Researcher: The starting design is a 70-residue minibinder against an SRPBCC family protein from Nitrosopumilales.

Target: MQVTVKQTVNASADKIWEILRTFDKVETYISMVTKTELDGQGVGSQRTCTAMNPDGSTSKIVEKLDYLNDDEKTMKISIIDGPLPLNSAVVTIKVGVLEDNKTELEFDAIFDPKPGAEEELKKGFQGVFQAAAQGLEKLAN

Starting binder: SEEEEEEAALSSLSRRSLYILLKFLFAMAAALGEEELEEFRSAYSETYRAIKSGDPSAASLLRRMVRRFS

Backbone model:
């Protein structure tokens, strides 16, 4: 199952990429996230994102950096642990230069949902990617 | 019907899974306009309470949120 979000933002592609390539501090551009804990550096490193549930409890999502290419401004991330009702998920992020201060952010999720969660996961990924694009735009300005 | 089968599959998920899906759907709010956002918050609260209380309508409410705001 696949979801793709492309969003044009009014920010420098280099600034956005410098934020993303650290594989850290996700809370600075996704408001649902309250904490990011990075273990390792570069490809093979893992980050644990803490997200706030509506009841005040937290959920943790562990993600592994599978691919990082600075020339392409492309990264690939796999979700390796967490509470989401899915069997696997890989997210590709690409930062495309349009103009000096105009960037196309592309987020792509390929995931294997558990039965019954298909629509909710698809819409959730769409929402998180749109929120990330808006947060990155704001943070890079 | 296809809708009944999909809702039955969603209903087979644990309360914890329904909570997590509801939280994940909160990210949808970033794409909503002001008027839709008020409506979304109301639907979110209703669905959250249904999940918390074990109300059999919880899955139906969650599915309606996805379809109403997509």
């Amino acid at each position: 199952m696949q979801v793709t979000v492309k969003q044009t933002v009014n920010a420098s592609a280099d600034k956005i990429w410098e934020i993303l390539r650290t594989f850290d501090k996700v809370e600075t551009y996704i408001s649902m996230v309250t904490k990011t804990e990075l273990d390792g550096q570069g490809v093979g490193s893992q980050r644990t994102c803490t997200a706030m549930n509506p009841d005040g409890s937290t959920s943790k999502i562990v993600e592994k950096l599978d691919y990082l290419n600075d020339d392409e401004k492309t990264m690939k991330i796999s979700i390796i642990d967490g509470p989401l009702p899915l069997n696997s998920a890989v997210v590709t992020i690409k930062v495309g230069v349009l103009e000096d201060n105009k960037t196309e952010l592309e987020f792509d999720a390929i995931f294997d949902p558990k039965p019954g969660a298909e629509e909710e996961l698809k819409k959730g990924f769409q929402g998180v990617f749109q929120a990330a694009a808006q947060g990155l735009e704001k943070l890079a300005n | 019907s296809e809708e009944e089968e999909e809702e039955a599959a969603l209903s087979s998920l644990s309360r914890r899974s329904l909570y997590i899906l509801l939280k994940f759907l909160f990210a949808m709010a970033a794409a909503l306009g002001e008027e839709e956002l008020e409506e979304f918050r109301s639907a979110y609260s209703e669905t959250y309470r249904a999940i918390k209380s074990g109300d059999p309508s919880a899955a139906s409410l969650l599915r309606r949120m996805v379809r109403r705001f997509s």

How does it sit?

Modeller: Its second helix lies along the target helix bearing Gly124 and Gly127 and reaches the target's Met32 and Pro83–Pro85 loop. Its fourth helix forms salt bridges with target Glu119 and Glu120. All structures here, and all verdicts on binding, are computed rather than measured. Each mutant is compared with the reference, the best design so far.

Researcher: Binder Lys23 touches target Met32 and hydrogen-bonds to the Met52 backbone, while binder Ala27 rests on Gly127. Is lysine 23 to leucine with alanine 27 to aspartate a downgrade?

Modeller: Yes, a predicted downgrade, with no reliable bound arrangement. Leucine's side chain cannot hydrogen-bond, and aspartate may crowd the glycine. Either could be responsible.

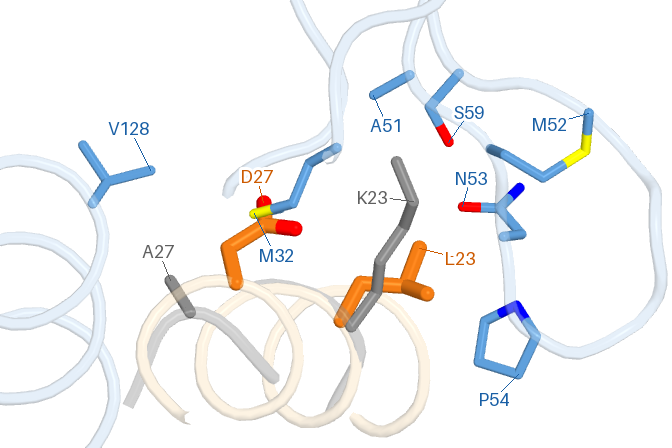
Lysine 23 to leucine and alanine 27 to aspartate, overlaid on the reference pose near target Met32 and Met52, with old side chains gray, new ones orange and target residues blue. Only one of the repeated predictions is pictured each time, with dashes for its possible hydrogen bonds; the discussion ignores those that don't recur across predictions.

Researcher: Binder Leu10 touches target Glu120. What does leucine 10 to phenylalanine, with lysine 23 to serine, do to binding?

Modeller: It is predicted to impair it, leaving the placement uncertain. Serine may be too short to reach the target's Met52 backbone, or the ring too bulky.

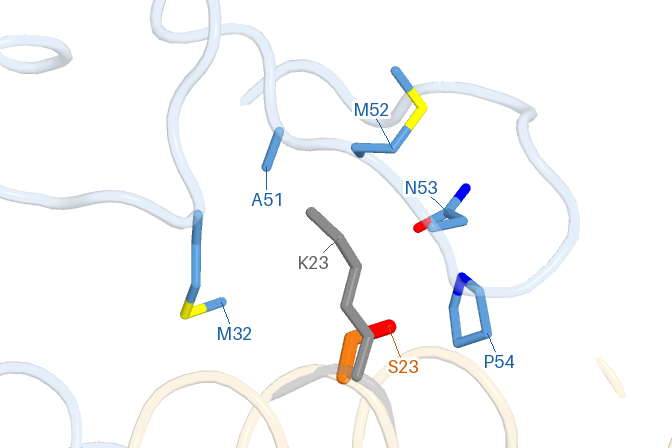
Lysine 23 to serine, overlaid near target Met32 and Met52.

Researcher: Binder Leu13, in a loop, has no consistent target contact. Does leucine 13 to histidine weaken or strengthen the grip?

Modeller: It weakens the predicted grip, and no dependable complex emerges. The contacts don't explain why.

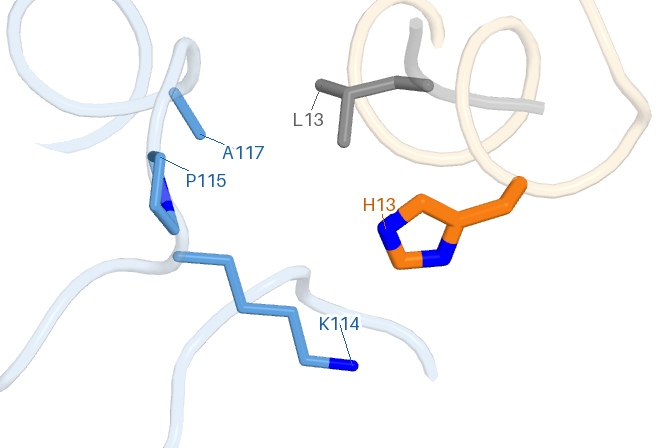
Leucine 13 to histidine, overlaid near target Lys114, Pro115 and Ala117.

Researcher: Binder Leu62 lies against target Glu120. Is leucine 62 to arginine, with lysine 23 to tyrosine, expected to enhance or reduce affinity?

Modeller: It is expected to reduce it, with the docking unresolved. Arginine could in principle pair with glutamate, but a rigid tyrosine may fit poorly where flexible lysine reaches the target backbone. Their effects can't be separated.

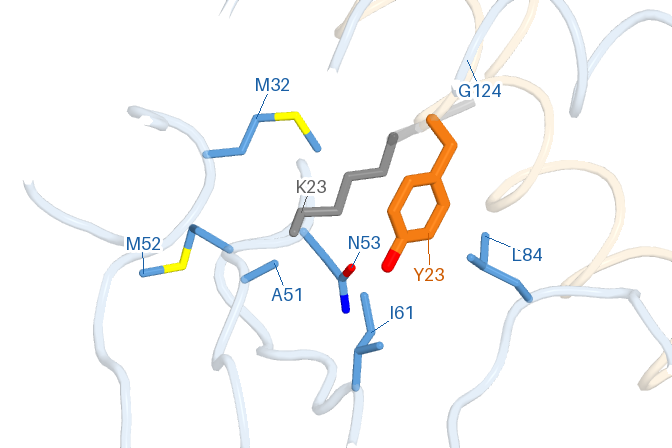
Lysine 23 to tyrosine, overlaid near target Met32, Ala51 and Met52.

Researcher: How does alanine 27 to glutamine alone, at the contact with target Gly127, affect complex formation?

Modeller: Complex formation is predicted to be disfavoured, without a trustworthy structure. Glycine lets helices approach closely, so there is probably little room for glutamine, or for the earlier aspartate.

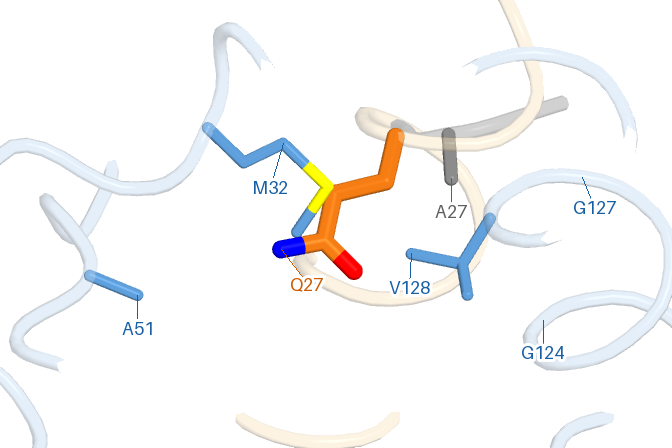
Alanine 27 to glutamine, overlaid near target Gly124, Gly127 and Val128.

Researcher: Binder Ala30 grazes target Gln134, and binder Tyr44 has no lasting target contact. True or false: alanine 30 to serine with tyrosine 44 to leucine outperforms the reference.

Modeller: False, it is predicted to underperform and finds no clear placement. Such sparse contacts don't explain the loss, though the binder's own fold might be disturbed.

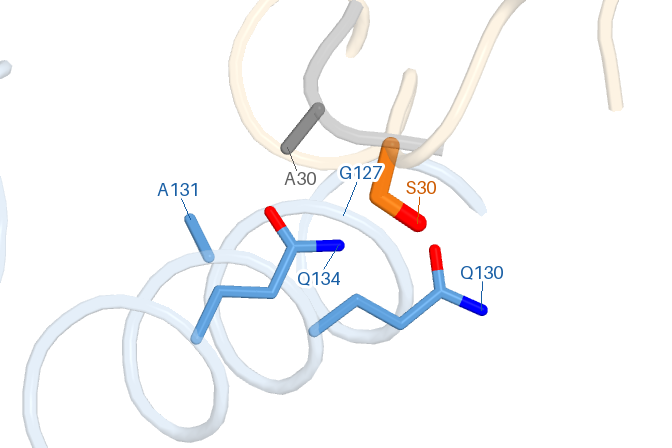
Alanine 30 to serine, overlaid near target Gln130, Ala131 and Gln134.

Researcher: Binder Val66 nestles against target Glu119, Glu120 and Lys123. Is valine 66 to leucine a step down?

Modeller: Yes, a predicted step down, with the binding mode in doubt. Leucine's longer reach may suit this spot less than compact valine.

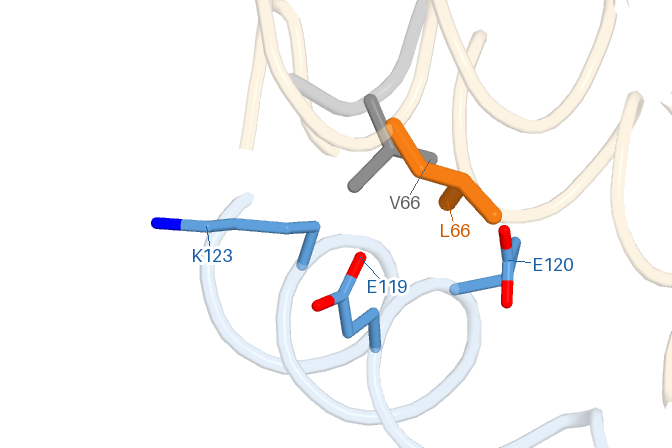
Valine 66 to leucine, overlaid near target Glu119, Glu120 and Lys123.

Researcher: Binder Met28 leans on target Lys123. Methionine 28 to glutamine, and binding?

Modeller: Impaired in the prediction, with no convincing complex. Lysine's hydrocarbon stem probably prefers a nonpolar neighbour to an amide.

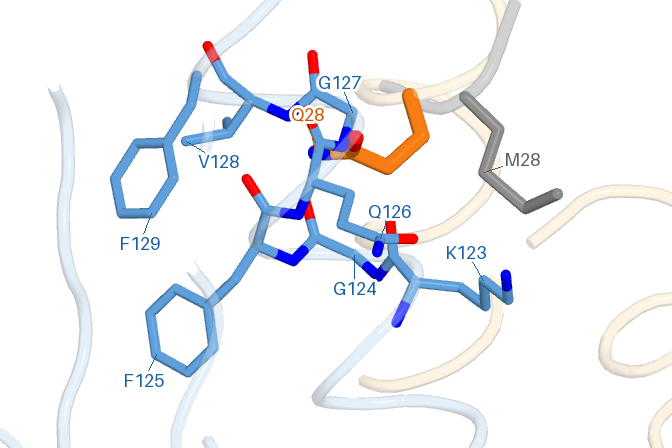
Methionine 28 to glutamine, overlaid near target Lys123, Gln126 and Gly127.

Researcher: Binder Leu21 touches target Pro85, Glu120 and Leu121. Does leucine 21 to alanine loosen or tighten the hold?

Modeller: It loosens the modelled hold, and the binder's position becomes unclear. A methyl group likely cannot fill the space between the target's loop and helix.

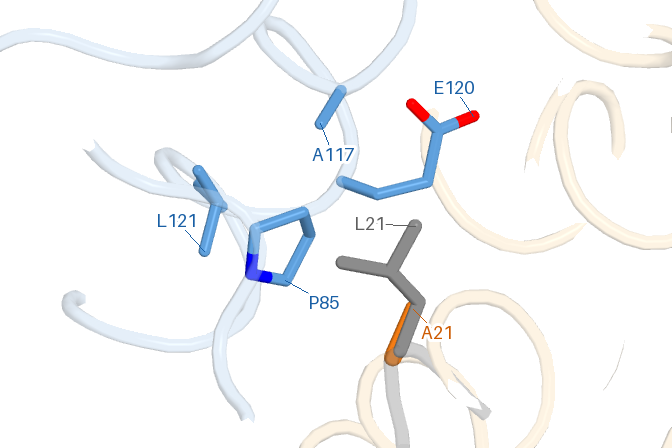
Leucine 21 to alanine, overlaid near target Pro85, Glu120 and Leu121.

Researcher: Binder Phe24 sits among target Leu84, Gly124, Phe125 and Val128. Should phenylalanine 24 to methionine raise or lower affinity?

Modeller: It is expected to raise it greatly, and this mutant becomes the reference. Met24 keeps those partners and adds target Met32. A flexible nonpolar chain probably follows this hydrophobic pocket better than a rigid ring.

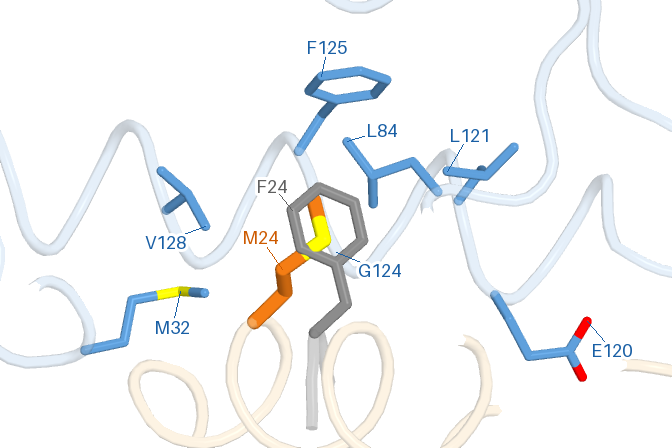
Phenylalanine 24 to methionine among target Met32, Leu84, Gly124, Phe125 and Val128.

Researcher: Binder Leu32 has no regular target partner, and Val66 still meets target Glu119, Glu120 and Lys123. What does leucine 32 to glutamine with valine 66 to leucine mean for complex formation?

Modeller: It is predicted to be disfavoured. Gln32 finds no steady partner, and Leu66 keeps valine's neighbours. Binder Arg16, Ser17 and Tyr19 gain contacts, but Ile20 loses target Ser59, Ala27 loses Gly127, and Arg67 loses its salt bridge to Glu119. Leu66 is the likelier culprit, given its earlier result alone.

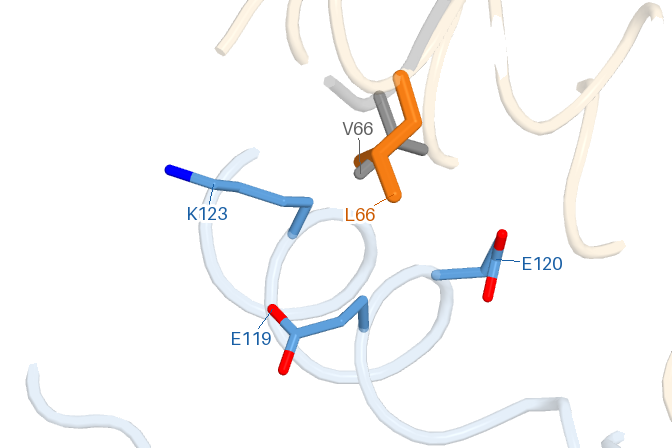
Valine 66 to leucine beside target Glu119, Glu120 and Lys123.

Researcher: In the reference, binder Ala9 touches target Pro115, and binder Ile20 touches Ser59 and Leu84. True or false: alanine 9 to leucine with isoleucine 20 to phenylalanine does better.

Modeller: False, it is predicted to do worse. Leu9 still meets Pro115, and Phe20 adds target Met32, Ala51, Ile61 and Pro83. Binder Arg16 and Tyr19 also gain contacts. None of that explains the decline, and touching more residues need not mean fitting better.

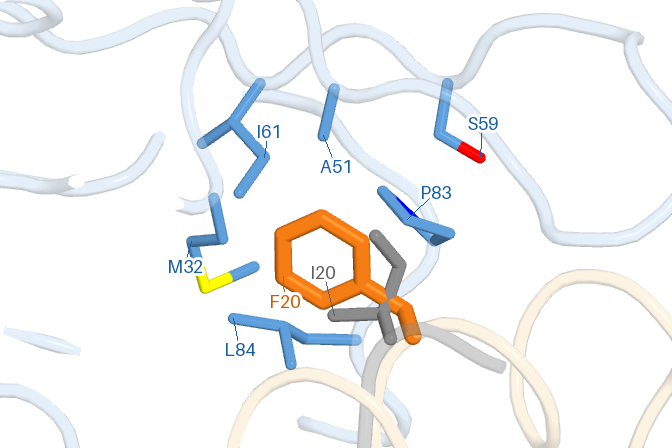
Isoleucine 20 to phenylalanine among target Met32, Ser59, Ile61, Pro83 and Leu84.

Researcher: Binder Met24 occupies the pocket lined by target Met32, Leu84, Gly124, Phe125 and Val128. Is methionine 24 to alanine a downgrade?

Modeller: Yes, a large predicted downgrade, with no credible docking. Alanine presumably leaves the pocket empty, so methionine's advantage over phenylalanine seems to be shape rather than simply smaller size.

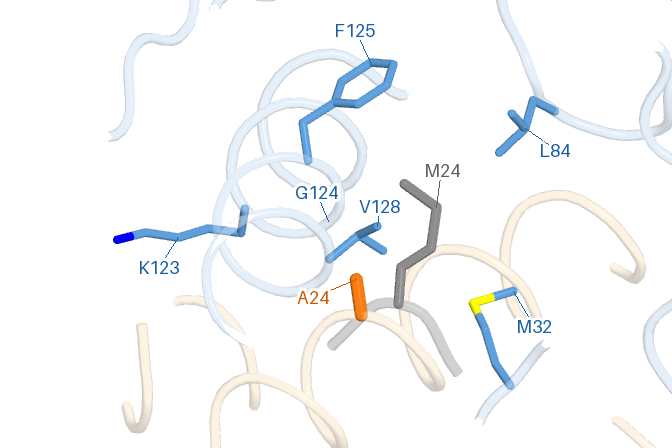
Methionine 24 to alanine, overlaid near target Met32, Leu84, Phe125 and Val128.

Researcher: Neither binder Met28 nor Leu32 steadily touches the target in the current reference. What about methionine 28 to leucine with leucine 32 to glutamine?

Modeller: Predicted binding improves greatly, and both mutations join Met24 in the new reference. Leu28 lies against target Lys123, Gln126 and Gly127, and Gln32 hydrogen-bonds to Gln130. Binder Ala31 also reaches Gln130, Arg16 bonds to the Thr58 backbone, and Tyr19 meets Asp55. Binder Glu6 no longer sits near the like-charged Glu119, though the Ile20–Ser59 and Ala27–Gly127 contacts go. Leucine may seat the helix so that glutamine can reach its partner, but neither mutation can be credited alone.

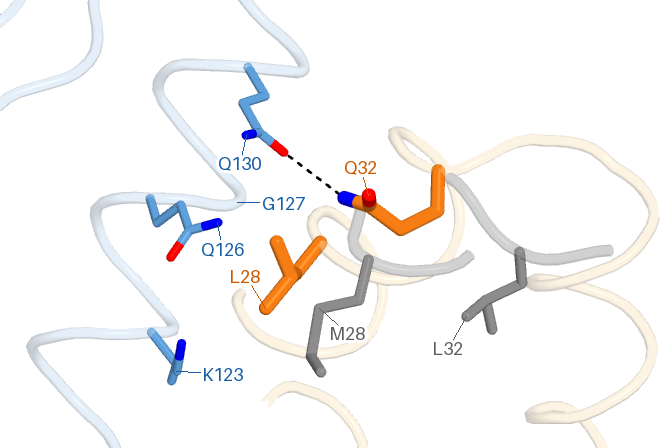
Methionine 28 to leucine and leucine 32 to glutamine beside target Lys123, Gln126, Gly127 and Gln130.

Researcher: Binder Lys52 rests against target Asp55. Does lysine 52 to glutamate weaken or strengthen the grip?

Modeller: It sharply weakens the predicted grip, and no reliable arrangement remains. Replacing a positive charge with a negative one beside aspartate probably turns attraction into repulsion.

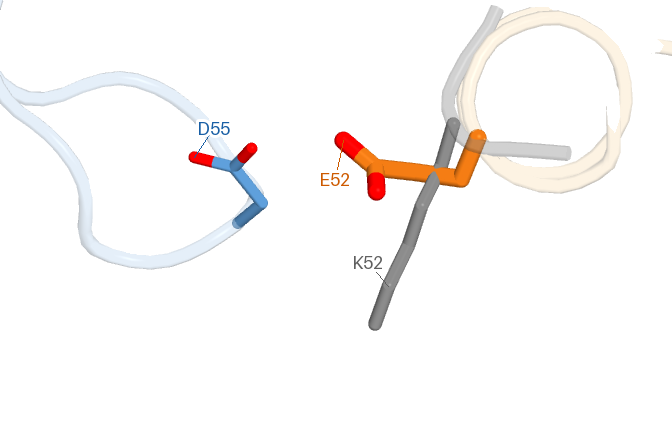
Lysine 52 to glutamate, overlaid near target Asp55.

Researcher: Binder Lys23 now touches target Met32 and Met52, still bonding to the latter's backbone. Is lysine 23 to asparagine expected to enhance or reduce affinity?

Modeller: Neither, the two are expected to be about equal, so the reference stays. Asn23 keeps the hydrogen bond and the Met32 contact but loses the packing against Met52, while binder Tyr48 gains target Asp55. A well-placed donor may matter more here than charge. Serine and tyrosine can also donate, but differ in reach and came with other mutations.

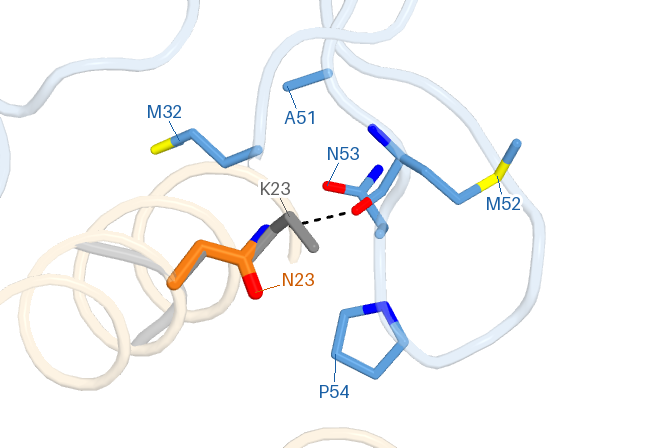
Lysine 23 to asparagine beside target Met32 and Met52.

Researcher: Which design is best overall, and what does this target want?

Modeller: The best combines phenylalanine 24 to methionine, methionine 28 to leucine and leucine 32 to glutamine. It is predicted to bind far better than the start, with a confidently modelled interface.

Final binder: SEEEEEEAALSSLSRRSLYILLKMLFALAAAQGEEELEEFRSAYSETYRAIKSGDPSAASLLRRMVRRFS

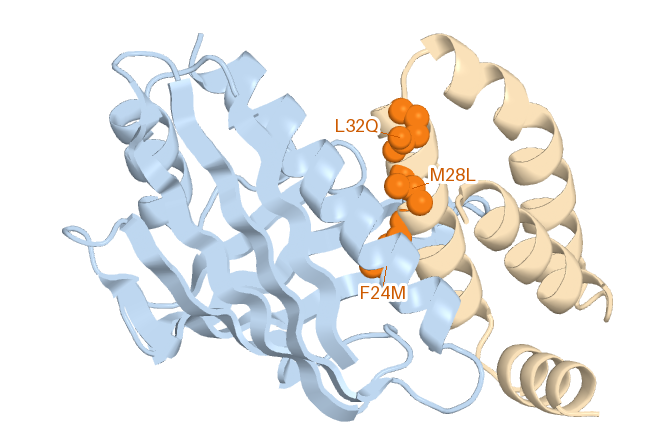
The whole final complex, with the target pale blue, the binder pale orange and side chains that differ from the start as orange spheres.

Modeller: The predictions favour an interface carried by the binder's second helix, with flexible, nonpolar methionine at 24 filling the pocket and leucine at 21 spanning the target's loop and helix. Further along, they favour small alanine at 27, and leucine at 28 together with glutamine at 32, which bonds to target Gln130. Around this core, they prefer lysine or asparagine at 23 for the target's Met52 backbone, positive lysine at 52 beside Asp55, and compact valine at 66.

They argue against trimming binder positions 21 or 24 to alanine, enlarging 27 or 66, putting glutamine at 28 or histidine at 13, and placing a negative charge at 52. Extra bulk at 9 and 20 together is also disfavoured, despite the added contacts.